Side-chain changes in a minibinder designed against FabR

An arginine on a helix of the bacterial transcriptional repressor FabR stood out in the modelled site, meeting the starting 88-residue minibinder through both a salt bridge and a backbone hydrogen bond. All structures and binding outcomes here were computed, and no affinity measurements support them.

Target sequence: MRAAAEILDEGGSEDAVTLRAVARRIGIAAPSIYRHFTDRDQILLAVVREAFAELKGRIEAELAEMDEPDARLRSVCTTYLDFALERPKRYRILFGGVWNAARAAENPEMTPAAEQIGQDVFALLAQAVQDCADAGLSRSTSAFSDATALWAGLHGLAELRPAAPMFPWPDGVLAVLVDRLALLD

Starting binder: MSEEFREDFLELLSQYVQAAFEGDYPDANEIFEDIIELLADEAIRTGNDLVIELLVLFLEAEDSIKSEEDVRELAEDAEEIIEELAQQ

Structure prediction before any mutation:
Amino acid sequence: MRAAAEILDEGGSEDAVTLRAVARRIGIAAPSIYRHFTDRDQILLAVVREAFAELKGRIEAELAEMDEPDARLRSVCTTYLDFALERPKRYRILFGGVWNAARAAENPEMTPAAEQIGQDVFALLAQAVQDCADAGLSRSTSAFSDATALWAGLHGLAELRPAAPMFPWPDGVLAVLVDRLALLD
Amino acid sequence: MSEEFREDFLELLSQYVQAAFEGDYPDANEIFEDIIELLADEAIRTGNDLVIELLVLFLEAEDSIKSEEDVRELAEDAEEIIEELAQQ
Repeated sequence: MRAAAEILDEGGSEDAVTLRAVARRIGIAAPSIYRHFTDRDQILLAVVREAFAELKGRIEAELAEMDEPDARLRSVCTTYLDFALERPKRYRILFGGVWNAARAAENPEMTPAAEQIGQDVFALLAQAVQDCADAGLSRSTSAFSDATALWAGLHGLAELRPAAPMFPWPDGVLAVLVDRLALLD
Repeated sequence: MSEEFREDFLELLSQYVQAAFEGDYPDANEIFEDIIELLADEAIRTGNDLVIELLVLFLEAEDSIKSEEDVRELAEDAEEIIEELAQQ
């Protein structure tokens, strides 16, 4: 805003303003900060829930049209990366460190909700790996461990490809990640 | 974008910048939290990508504002996004 920039340039006596700021900061530090932190975390949790609901809904819609375990696993992974590409700011809220689970953990009432929000989406990935193993298509003996590794790889692609657009990314890099980390034959 | 949301955001942004430059840090911090709340509520209401971009901008700036220059840069970045949103 023009007015805001002009006010910044026209700042008055900084010594006098600084002294008033210190006095006011001392007077409202503890109760005000505590109240706003709690309300903010609850609102941010609602935003996180909505972003996860969109990702979960996209995955579930794709899975409703598929029966083959390996096709289902690949679809979960492509849908995840498509979400990251199409909704980059929502992706950052979920996985990019913008949402700070440590701040939520300072409010014990929020900690179980924060942990549950991502668990439903992760469970879809882990079940897809397990289904491949049950069908003899994957050598996985721990769907949780292998889905965790696969998720870390998907996150790495979601962050690295936009950050390094000049790198000559192989066309099949996603398929390589899925095959190796989900131990597909 | 509702005109009410745009007016409320720009008013809060102007108030934030003024408080920060006057050195009234308790007021500036309170207004910053009000901005985050307004943006989060609008993001939930509309799902608009540019509103979410504004929210991310302020969340990322929260721990990195150290100077008047940082405040100026945040305000300029926010105004760019608001102008783009107004064109939708």

That arginine, R90, lay with R87, K89 and R92 on the basic side of the site. Target L44, V47, I93 and V98 offered nonpolar surface, leading toward R40 and H36. The binder engaged mainly through its second and third helices. Mutated positions below are the binder's, and each variant was compared with the working design, the best obtained up to that point.

Combining E to A at position 62 with E to F at position 79 was predicted to be damaging. E62, on the third helix, had formed salt bridges with target R40 and R103, while E79 had no stable contact. The variant could not be placed reliably on the target. Losing the charge pairing was a plausible cause, although the mutations were not separated.

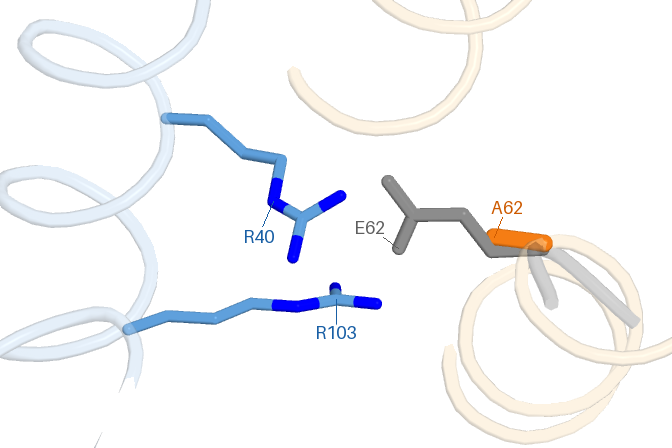
E to A at position 62, overlaid on the earlier pose near R40 and R103, with the old side chain gray, the new one orange and target residues blue. The close-ups each come from a single predicted structure, whose polar contacts are dashed; some don't hold up in repeat predictions, and the text doesn't count them.

I to Y at position 52 was predicted to be strongly advantageous. On the third helix, isoleucine had rested against target K89 and R90. Tyrosine kept R90 and reached I93 instead of K89, while the binder moved and its E37 lost contact with target I43. The broad ring probably suited a surface formed by a nonpolar residue and the arginine's hydrocarbon stem. This variant became the working design.

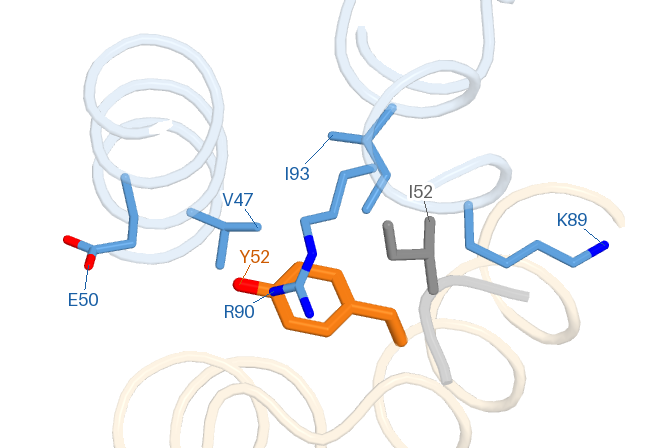
I to Y at position 52, with target V47, K89, R90 and I93.

Pairing V to T at position 17 with E to M at position 37 was predicted to be damaging. Position 17 made no lasting contact either way. E37, on the second helix, had only grazed target H36, D39, R40 and I43, whereas methionine lay against V47, A51, K89 and R90 in a different binding arrangement. Its new contacts therefore reflected a relocated binder, and neither mutation could be blamed alone.

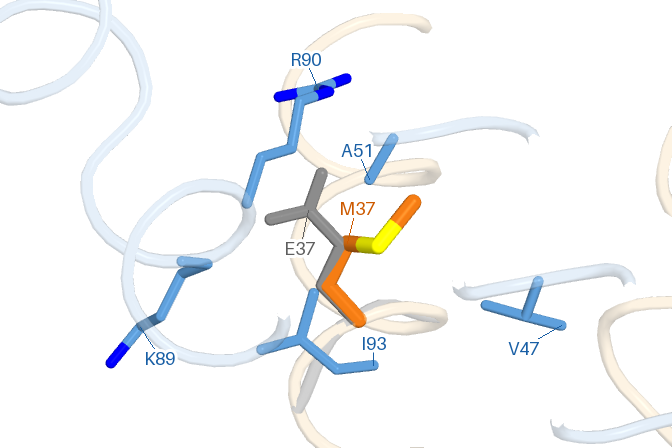
E to M at position 37 in the new pose, with target V47, A51, K89 and R90.

E to Q at position 4 was predicted to be tolerated. Neither side chain on this first-helix position engaged the target, so its charge appeared unimportant despite some movement of the binder. The working design was unchanged.

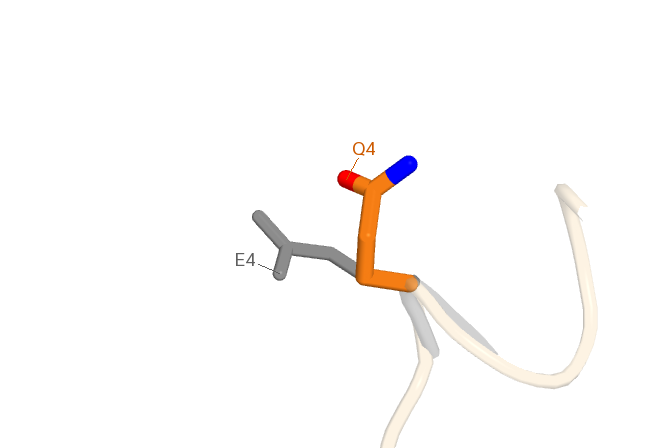
E to Q at position 4, with no target residue close enough to draw.

For E to S at position 30, the prediction was neutral. This second-helix position had no persistent partner before or after. The binder moved and its E37 regained target I43 without evident benefit, so the mutation was not kept.

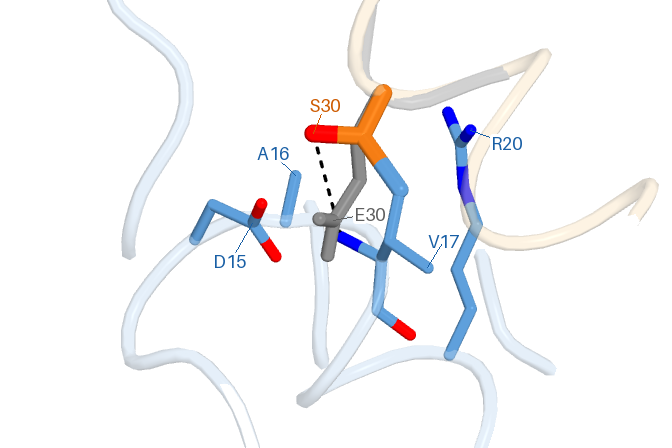
E to S at position 30 in the new pose, near target D15, A16, V17 and R20.

L to Y at position 59, together with R to M at position 72, was predicted to be severely damaging. L59, on the third helix, had nestled against target L44 and V98, while R72 had no regular contact. No dependable complex emerged. Tyrosine may have been too bulky for the leucine's space, though an effect of M72 on the binder's own fold could not be excluded.

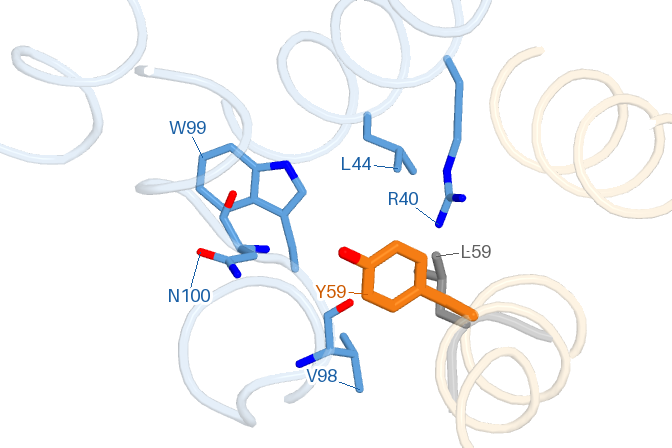
L to Y at position 59, overlaid on the earlier pose near target R40, L44 and V98.

E to L at position 33 was predicted to be advantageous. This second-helix glutamate had paired with target R40 at the start, but by now only brushed F37 and R40. Leucine settled against H36 and R40, suggesting that nonpolar packing served better than a poorly engaged charge. As the binder adjusted, its E37, I44 and E62 gained contacts with target I43, E50 and R40, respectively, while its I36 and A40 lost theirs with R40 and I43. The mutation joined the working design.

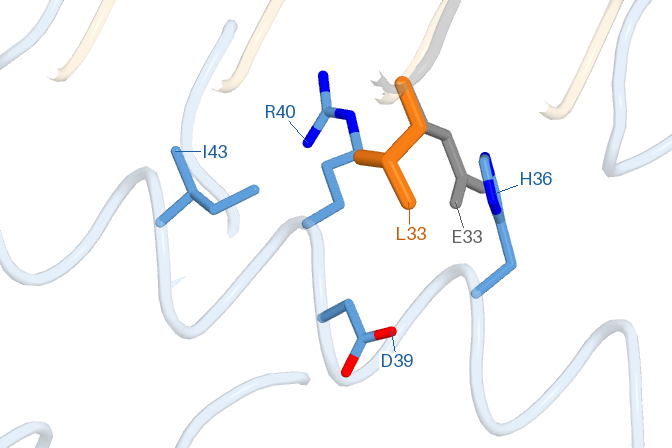
E to L at position 33 in the new pose, with target H36, D39, R40 and I43.

Introducing E to R at position 37 and G to D at position 47 was predicted to be advantageous. Arginine lay against target I43, as glutamate had. In the loop between the second and third helices, aspartate preserved glycine's backbone hydrogen bond to target R90 and added salt bridges to R87 and R90, despite the like charge of target E54 nearby. Binder L33 exchanged H36 for D39 and I43, and I36 regained R40. The salt bridges offered the likeliest explanation, but neither mutation was tested alone. Both were carried forward.

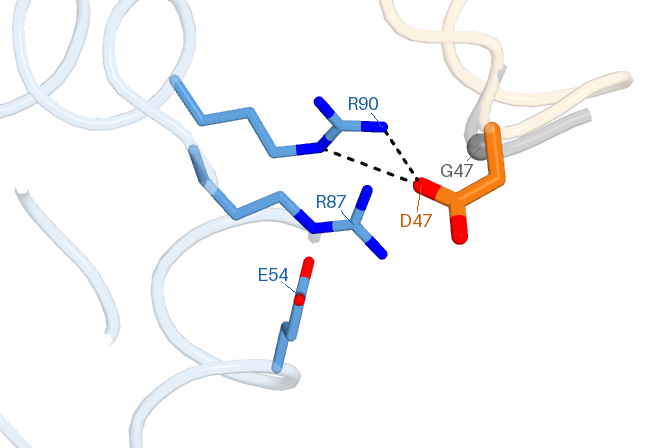
G to D at position 47, with target E54, R87 and R90.

The combination of V to Q at position 56 and I to W at position 65 was predicted to be highly damaging. V56, on the third helix, had fitted against target K89, R92 and I93, of which glutamine retained only R92. Loop residue I65 had skimmed V17 and T18, and tryptophan found no consistent partner. The binder moved, and its L33, I36 and Y52 lost target D39, R40 and V47, respectively. A polar amide probably fitted poorly beside I93, although tryptophan may have contributed.

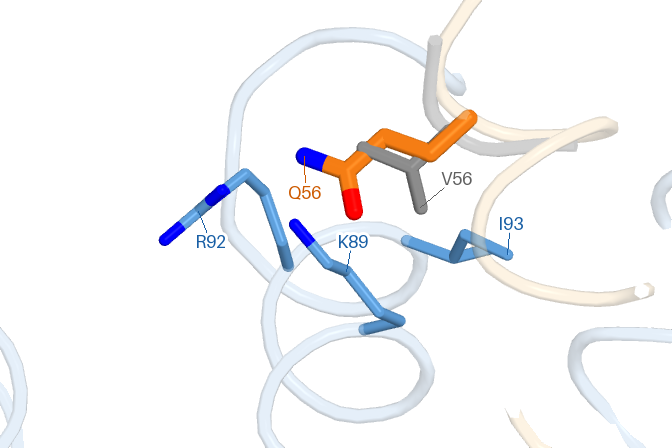
V to Q at position 56, with target K89, R92 and I93.

Y to I at position 25 was predicted to be tolerated and was not adopted. Tyrosine, early in the second helix, had only marginal contact with target V22, and isoleucine had no stable contact. Binder E62 lost target F37 as the complex adjusted, at no apparent cost.

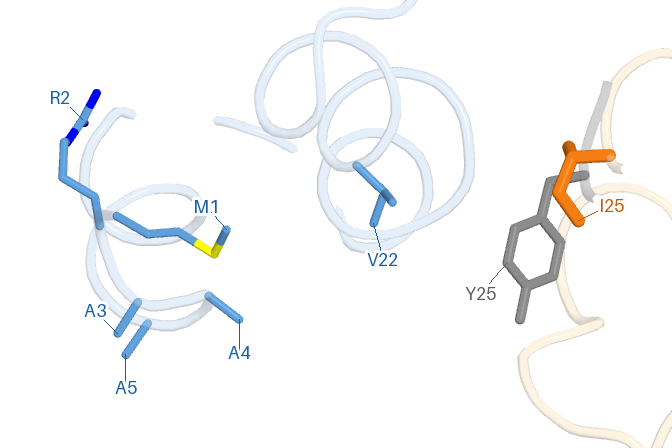
Y to I at position 25, near target M1 to A5 and V22.

L to I at position 59 was predicted to be neutral. Isoleucine retained target L44 and V98 but lost leucine's contact with R40, suggesting that the nonpolar partners mattered more. The working design kept leucine.

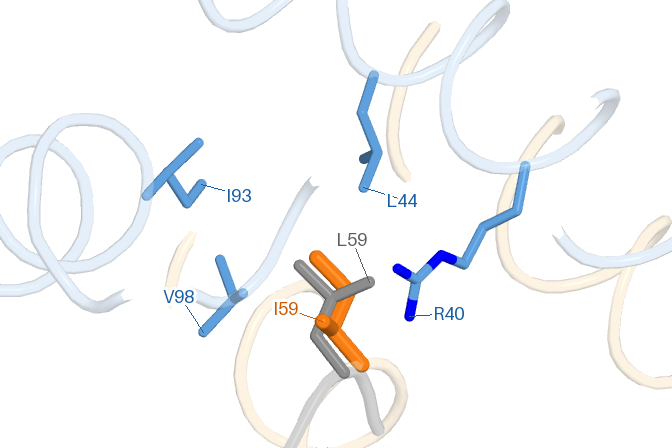
L to I at position 59, with target R40, L44, I93 and V98.

Together, G to T at position 23 and P to S at position 26 were predicted to be tolerated. Neither new residue, in the loop and at the start of the second helix, held the target, and proline had merely grazed I28. Binder N29 and L33 gained target H36, while L33 lost I43 and I36 lost R40. These exchanges apparently balanced, and neither mutation was retained.

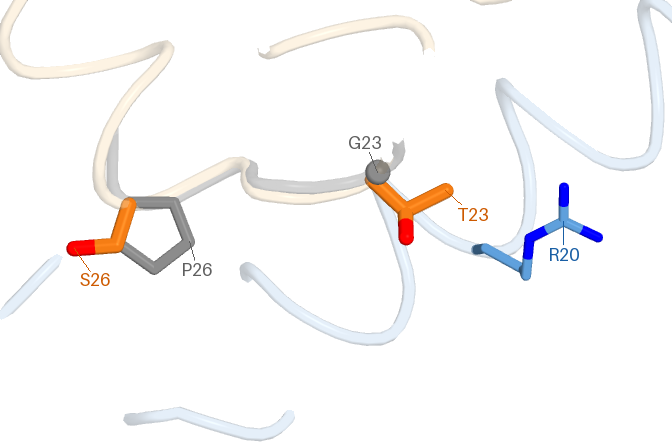
G to T at position 23 and P to S at position 26 in the new pose, near target R20.

L to A at position 33 with I to V at position 36 was predicted to be damaging. Alanine lost leucine's contacts with target D39, R40 and I43. Valine scarcely reached R40 and L44, where isoleucine had rested on R40. In the displaced binder, E60 gained target V98, but L55 lost L44 and E62 lost H36 and F37. Shortening both side chains probably left this edge underfilled, though their separate shares were unknown.

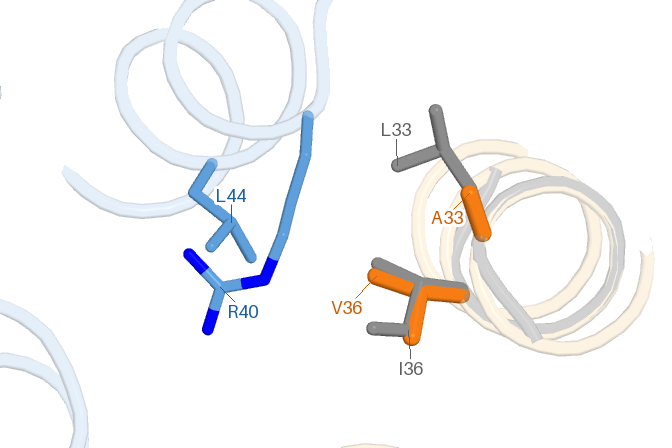
L to A at position 33 and I to V at position 36 in the new pose, with target R40 and L44.

Y to D at position 52 was predicted to be damaging. Tyrosine had covered target V47, R90 and I93. Aspartate formed salt bridges with R87 and R90 and touched K89, but gave up both nonpolar partners. The binder moved, its A43 replaced D47 in the backbone hydrogen bond to R90, and its second-helix contacts rearranged. With the earlier isoleucine comparison, this suggested that broad coverage here outweighed additional charge pairing.

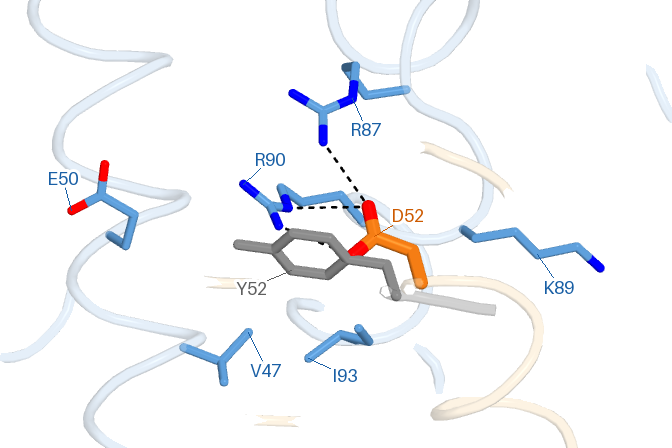
Y to D at position 52, with target V47, R87, K89, R90 and I93.

E to K at position 53 plus K to R at position 66 was predicted to be tolerated. Position 53, on the third helix, still leaned against target K89 despite the charge reversal, suggesting contact through the side-chain stems. Loop position 66 remained peripheral, brushing T18 instead of D15, A16 and V17. Neither mutation was kept.

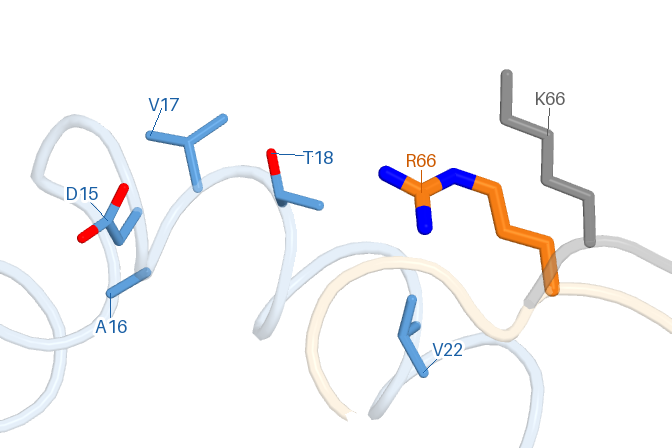
K to R at position 66, near target D15, A16, V17 and T18.

The best design overall carried L33, R37, D47 and Y52. It was predicted to bind far better than the starting design, with a confidently modelled interface.

Final binder: MSEEFREDFLELLSQYVQAAFEGDYPDANEIFLDIIRLLADEAIRTDNDLVYELLVLFLEAEDSIKSEEDVRELAEDAEEIIEELAQQ

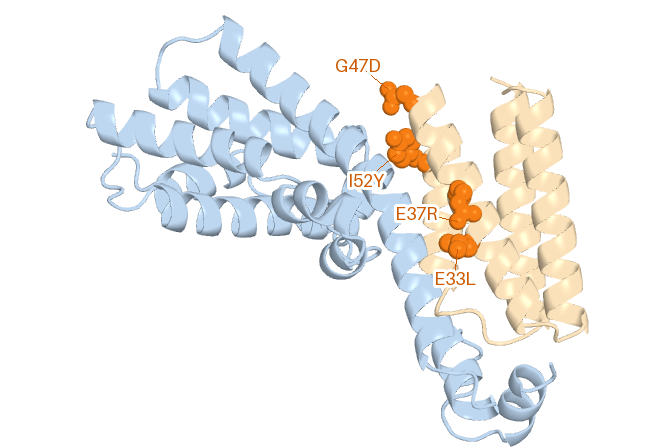
The final complex, with the target pale blue, the binder pale orange and the side chains that differ from the start as orange spheres.

Against FabR, the predictions favored a nonpolar center bordered by acidic residues. The center called for an aromatic ring at binder position 52, over target V47, R90 and I93, and aliphatic side chains at 55, 56 and 59, with leucine or isoleucine serving at 59. Leucine at 33 and isoleucine at 36 covered the edge around target R40. Binder D47 and D49 paired with R87 and R90, E60 with R92, and E62 with R40, although none of these charges was tested in isolation.

The predictions disfavored trading the ring at 52 for an acid, even one that made salt bridges. Paired mutations also cautioned against polarity at 56, extra bulk at 59, shorter side chains at 33 and 36, methionine at 37 and loss of the acid at 62. Mutations confined to positions with little target contact brought no predicted gain.